A binder for this site on 1,4-dihydroxy-2-naphthoyl-CoA hydrolase from Actinomycetes had two kinds of chemistry to satisfy. An exposed strand edge offered backbone groups that needed hydrogen-bond partners, while the neighbouring surface mixed greasy side chains with acidic ones. The starting 66-residue minibinder laid its first strand along that edge and its first helix over the adjoining patch. All structures and binding outcomes here were computed, not measured.

Target sequence: MSEFSLPFVPRYAEVDQQGVVFNGHYLTWFDEAFTGLLDHCGVAYPDVMAGGLDFQVVHSEIDFAAPVRWRDSVRVTAACIRVGTTSFTLTFAVWRRNPAGGAEQVAVRGQNTYVVVSTEDWAKRPVPDDLRSALTGPGGR

Starting binder: GKKFKFSLRNKNEKRPFSLEQLEEFARTFRRLARLSDEEFEELLRQMREQYESSGGEFIDLRISFN

Each step made substitutions in the parent, the best design up to that point, and was compared with it.

The first step put glutamine in place of Lys5, in the binder's strand, and predicted binding stayed about the same. Both residues made backbone hydrogen bonds to target Val58 and Ser60 and lay against His59. Glutamine added a hydrogen bond to His59, while binder Lys11 lost its salt bridge to target Asp63. The parent was kept.

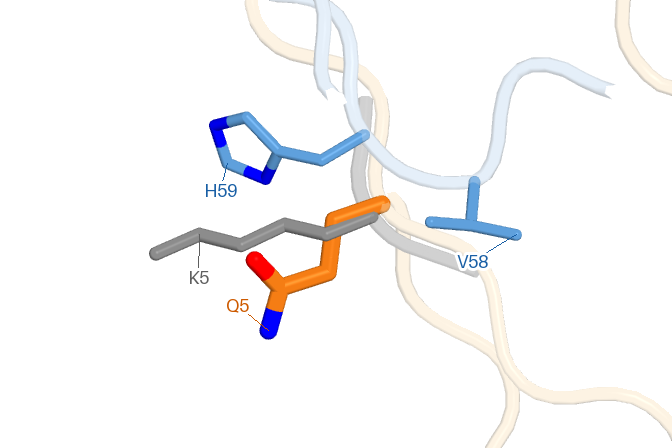
Glutamine in place of binder Lys5, near target Val58 and His59, with the old side chain gray, the new one orange and target residues blue. Only one of the repeated predictions is pictured each time, with dashes for its possible hydrogen bonds; the text follows the consensus of the predictions, so the two can differ.

Arginine in place of Lys5, with alanine in place of Arg15, weakened the modelled interaction. Arginine reproduced the lysine's contacts. Alanine, in the loop after the strand, gave up a salt bridge to target Asp16, a hydrogen bond to Gln18 and packing on Val20. That loss seemed the likelier cause, though the substitutions were not separated.

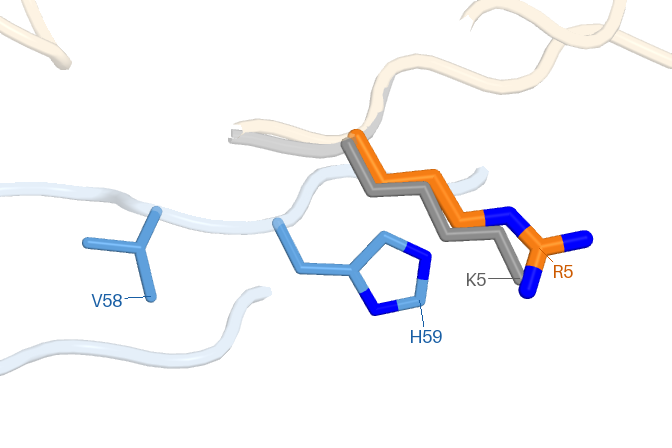
Arginine in place of binder Lys5, near target Val58 and His59.

Tryptophan in place of the strand's Leu8 gave a poorer predicted binder. The indole kept leucine's contacts with target Ile62 and Phe64 and also reached Asn23, but the binder's helix lost touch with Asn23 and, at Glu24, with target Gly24. The larger ring may have crowded the helix.

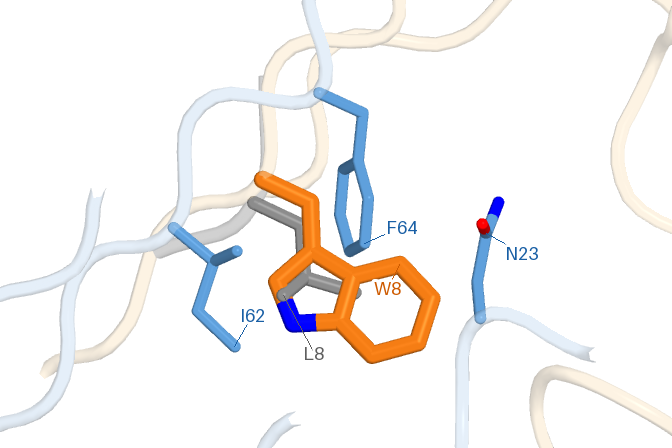
Tryptophan in place of binder Leu8, near target Asn23, Ile62 and Phe64.

With tyrosine in place of Phe6 and valine in place of Leu32, the modelled interaction became far weaker, and the binder could no longer be placed reliably. In the parent, Phe6 had grazed target Leu27 and Ser60 from the strand, while Leu32, in the helix, rested on Asp31 and Val57 and bonded to the Val57 backbone. A buried hydroxyl or a shortened helix side chain could each have been responsible.

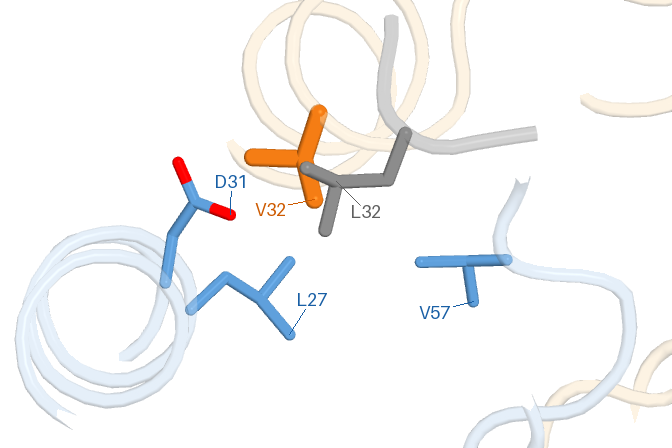
Valine in place of binder Leu32, near target Leu27, Asp31 and Val57.

Aspartate in place of Ser7, together with proline in place of Ala33, was predicted to weaken binding greatly. Aspartate preserved the strand's backbone bonds to target Ser60 and Ile62 and added a hydrogen bond to His59, but set a negative charge beside Glu61. Proline, like alanine, only brushed Gln56 and Val57, yet it has no amide hydrogen and could have strained the helix end. Neither explanation was tested alone.

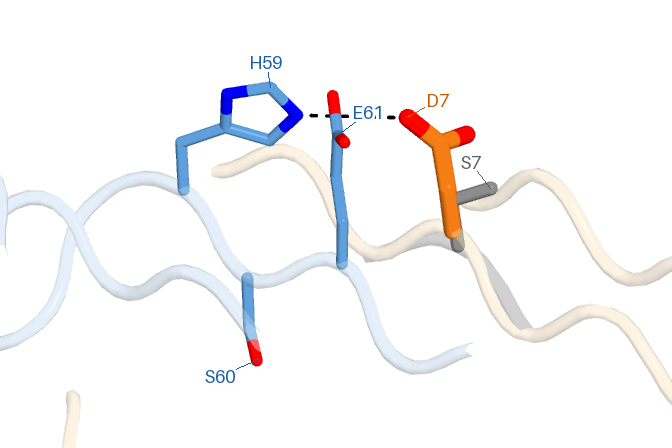
Aspartate in place of binder Ser7, near target His59, Ser60 and Glu61.

Threonine in place of Phe6 and phenylalanine in place of Asn12 made a poorer predicted binder. Threonine bonded to the backbone of target Ser60. The new loop phenylalanine made a backbone bond to Phe64 and covered Ala66 and Pro67, which asparagine had hardly reached. However, binder Phe25 lost target Asn23 and Phe64, so the gains may have come at the helix's expense.

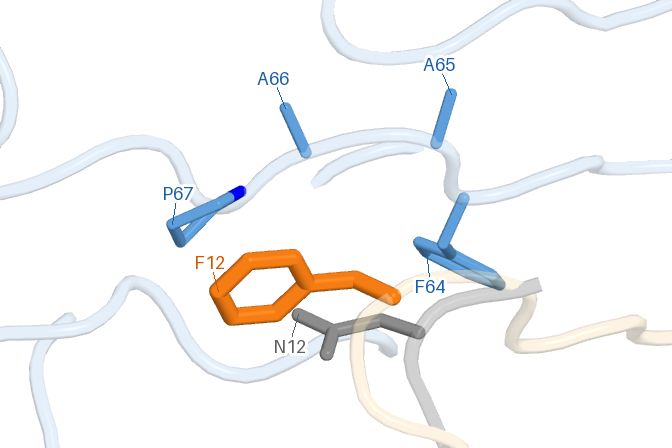
Phenylalanine in place of binder Asn12, near target Phe64, Ala65, Ala66 and Pro67.

Aspartate in place of Glu20, in the helix, left predicted binding essentially unchanged. The shorter acid all but withdrew from target Phe22, where glutamate had rested, suggesting that this contact contributed little.

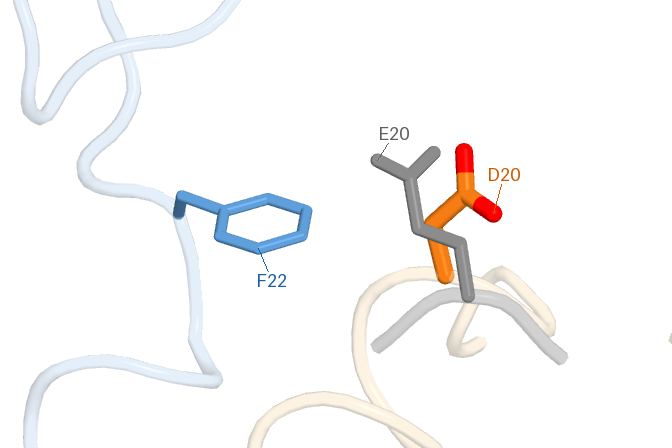
Aspartate in place of binder Glu20, near target Phe22.

Isoleucine in place of Leu8 made no clear difference to the modelled interaction. It held on to target Phe64 but let go of Ile62. A branched hydrocarbon of leucine's size was apparently acceptable, and the starting design remained the parent.

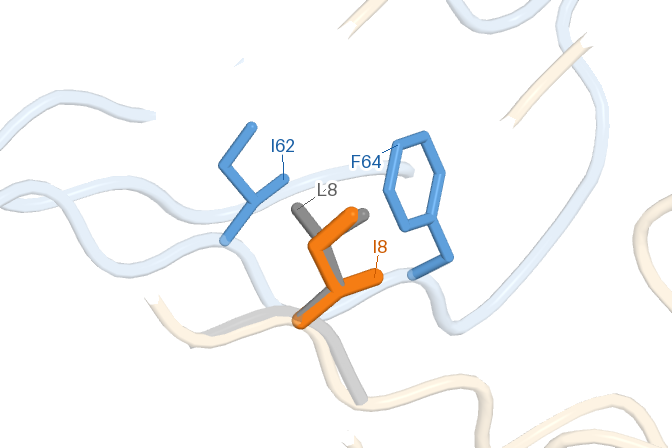
Isoleucine in place of binder Leu8, near target Ile62 and Phe64.

The modelled interaction got weaker with leucine in place of Arg9 and isoleucine in place of Leu32. Position 9 kept its backbone bonds to target Ile62 and Phe64 but now offered no positive charge to neighbouring Asp63. Isoleucine retained target Asp31 and Val57 and gained Leu27, yet lost the backbone bond to Val57. Branching close to the backbone suits helices poorly, which might also have mattered for the earlier valine, though neither was tried alone.

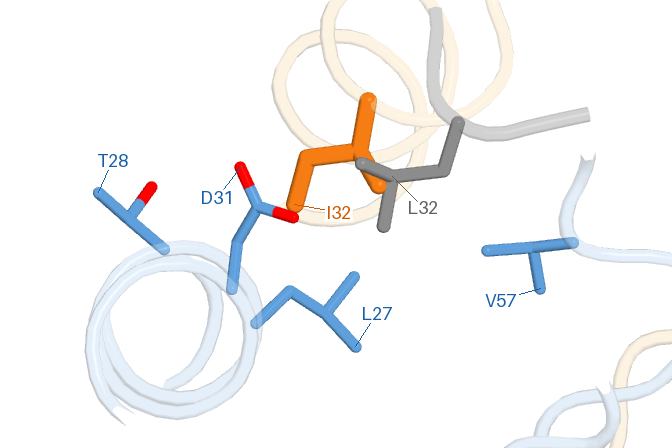
Isoleucine in place of binder Leu32, near target Leu27, Thr28, Asp31 and Val57.

Glutamate in place of Lys11 and serine in place of Ala33 were predicted to strengthen binding. In the loop, glutamate traded a salt bridge with target Asp63 for a like-charge approach, but kept the backbone bond to Phe64 and added packing on Phe64 and Ala65. Serine hydrogen-bonded to Gln56 and the Val57 backbone, which alanine had merely skimmed. Binder Lys2 also gained bonds to target Gln56 and the Trp122 backbone. These bonds plausibly outweighed the repulsion, although the credit could not be divided. This design became the parent.

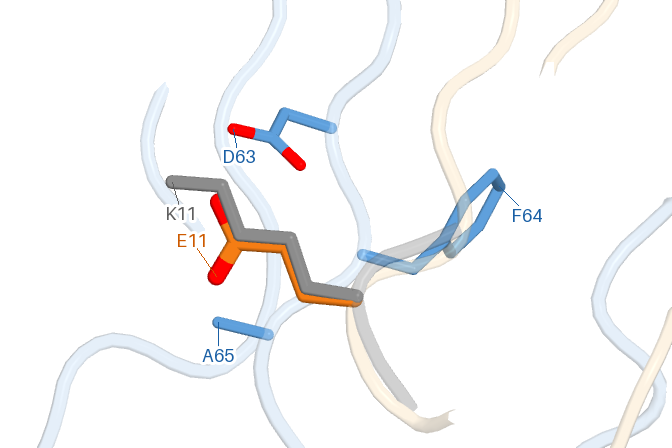
Glutamate in place of binder Lys11, near target Asp63, Phe64 and Ala65.

Tryptophan in place of Lys3, with proline in place of Glu20, gave a poorer predicted binder. Neither newcomer held a contact, whereas the lysine had grazed target Val58 and the glutamate had lain on Phe22. Binder Lys2 lost its bond to target Trp122, and binder Arg9 lost a salt bridge it had formed with Asp63 in the parent. The cost may therefore have been indirect.

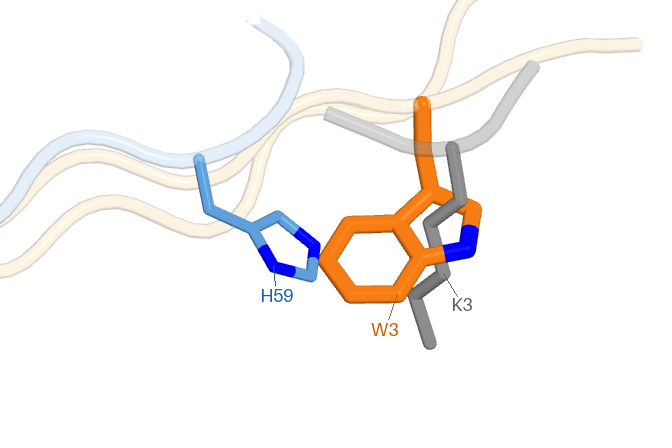
Tryptophan in place of binder Lys3, near target His59.

Histidine in place of Arg15 and asparagine in place of Phe29 weakened the modelled interaction. Histidine settled on target Pro67, abandoning Asp16 and Val20. Asparagine, in the helix, scarcely reached the surface where phenylalanine had covered Val57 and Ser60, and binder Lys2 lost its hold on target Gln56 and Trp122. Losing either the charge or the ring could have explained the result.

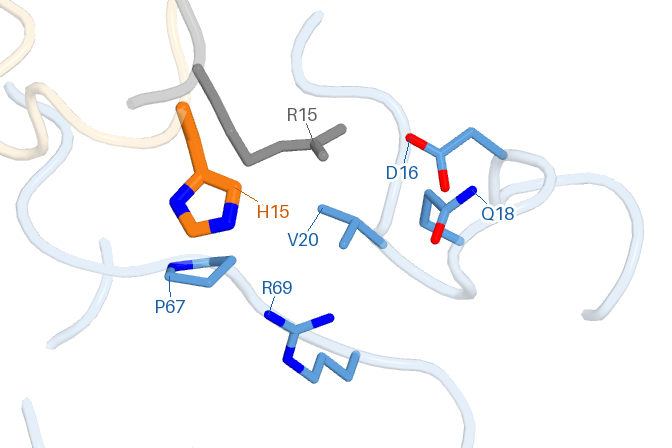
Histidine in place of binder Arg15, near target Asp16, Gln18, Val20, Pro67 and Arg69.

Glutamine in place of Lys5, now in the newer parent, again left predicted binding level. The backbone bonds to target Val58 and Ser60 and the packing on His59 all persisted, suggesting that this position worked mainly through its backbone. Lysine stayed.

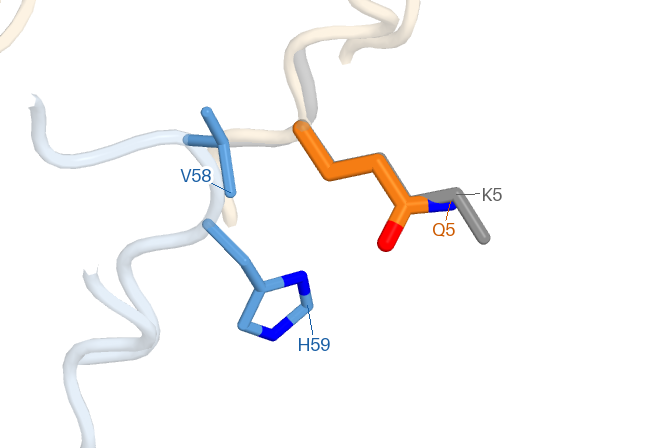
Glutamine in place of binder Lys5, near target Val58 and His59.

Leucine in place of Phe6 produced a better predicted binder and was carried forward. Both side chains sat against target Ser60, so the local contacts did not explain the gain. Farther along, binder Glu11 formed a salt bridge with target Arg109 and stopped packing on Phe64. A smaller but still nonpolar residue may have let the strand seat better, a reading compatible with the earlier tyrosine and threonine designs.

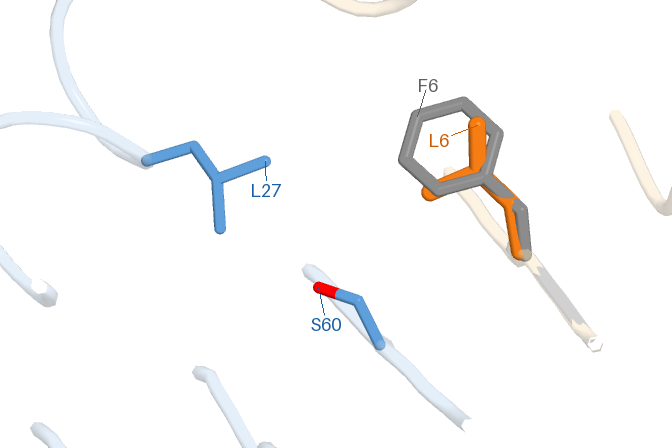
Leucine in place of binder Phe6, near target Leu27 and Ser60.

The modelled interaction got stronger with glutamine in place of Asn10 and aspartate in place of Asn12. Like the asparagines, both stayed at the fringe, glutamine near target Asn23 and Phe64 and aspartate near Phe64. Binder Glu11 regained its packing on Phe64, though binder Arg15 came close to the like-charged target Arg69. The contacts gave no clear reason for the gain. The pair joined the parent.

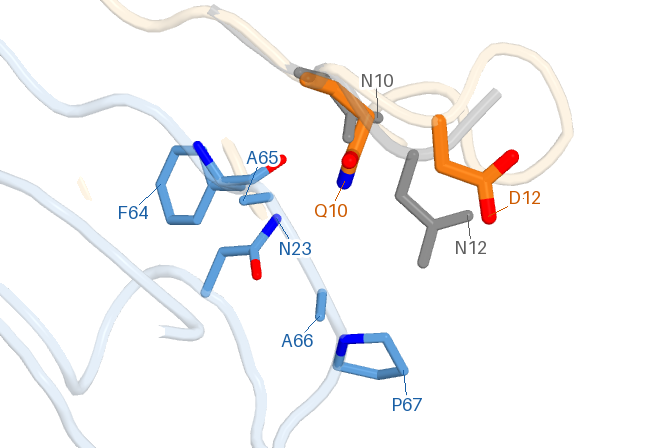
Glutamine in place of binder Asn10 and aspartate in place of Asn12, near target Asn23, Phe64, Ala65, Ala66 and Pro67.

Methionine in place of Leu8 was predicted to weaken binding. It lost target Phe64 and only grazed Ile62, where leucine had rested on both. Taken with the tryptophan and isoleucine results, this suggested a preference for a compact, branched side chain.

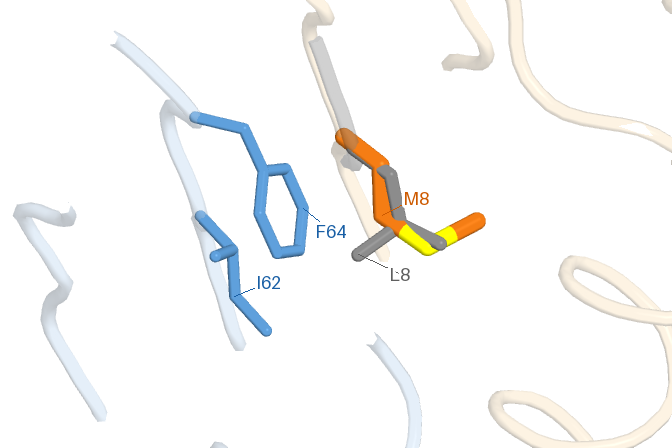
Methionine in place of binder Leu8, near target Ile62 and Phe64.

Serine in place of Glu24 and valine in place of Phe25, both in the helix, had little effect on predicted binding. Serine touched target Phe22, whereas glutamate had only skirted His25. Valine kept Gly24 and gained Asn23 but gave up Leu27 and Ile62. New contacts from binder Gln21 to target Asn23, and from binder Thr28 to the Gly24 backbone, may have compensated. The parent was retained.

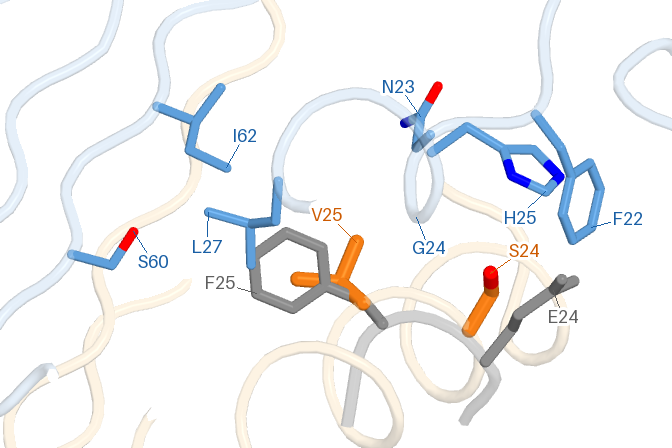
Serine in place of binder Glu24 and valine in place of Phe25, near target Phe22, Asn23, Gly24, His25, Leu27, Ser60 and Ile62.

With tyrosine in place of Gln10, at the end of the strand, the modelled interaction got weaker. Tyrosine bonded to target Asn23 and lay on Phe64, both of which glutamine had only approached, but binder Glu11 lost its packing on Phe64. The ring may have displaced its neighbour.

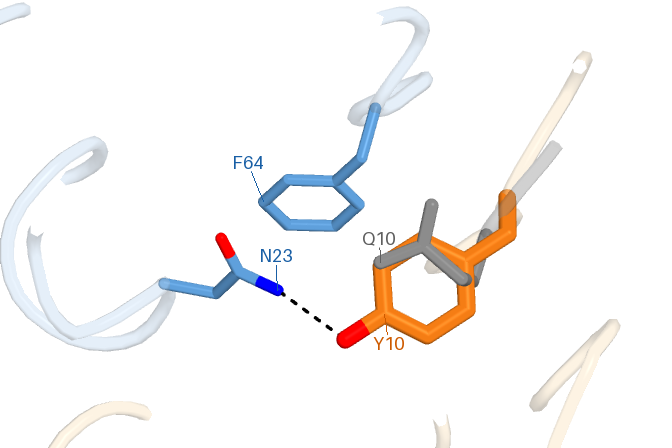
Tyrosine in place of binder Gln10, near target Asn23 and Phe64.

The best design carried Leu6, Gln10, Glu11, Asp12 and Ser33. It was a far better predicted binder than the start, with a confidently modelled interface.

Final binder: GKKFKLSLRQEDEKRPFSLEQLEEFARTFRRLSRLSDEEFEELLRQMREQYESSGGEFIDLRISFN

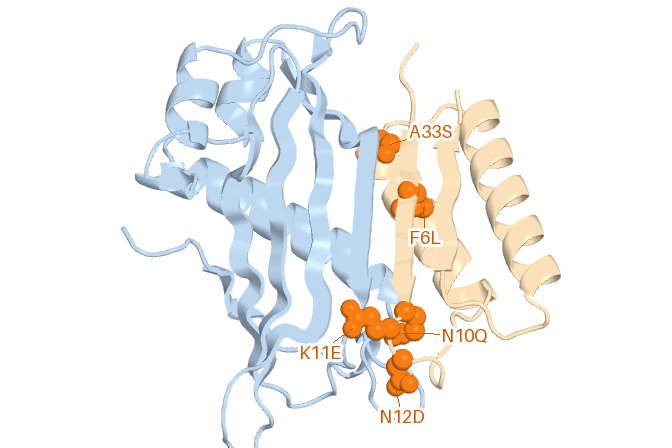
The final complex, with the target pale blue, the binder pale orange and side chains that differ from the start as orange spheres.

Overall, the predictions favored a strand whose positions 5, 7 and 9 paired through the backbone with target Val58, Ser60, Ile62 and Phe64. Position 5 accepted lysine or glutamine. Leucine beat phenylalanine at 6, and position 8 wanted leucine or isoleucine against target Phe64. In the helix, Phe29 and Leu32 supplied nonpolar cover around target Leu27 and Val57, while position 20 and the pair at 24 and 25 tolerated smaller residues. Polar groups were favored at both ends of the site, though only tested in pairs: binder Ser33, alongside Lys2, at target Gln56, and binder Glu11 near target Arg109, flanked by Gln10 and Asp12.

The predictions argued against tryptophan or methionine at 8 and tyrosine at 10, even where a ring added contacts. On the less certain evidence of paired substitutions, they also disfavored an acid at 7 beside target Glu61, hydroxyl-bearing residues at 6, valine or isoleucine at 32, proline at 20 or 33, and removal of binder Arg9, Arg15 or Phe29.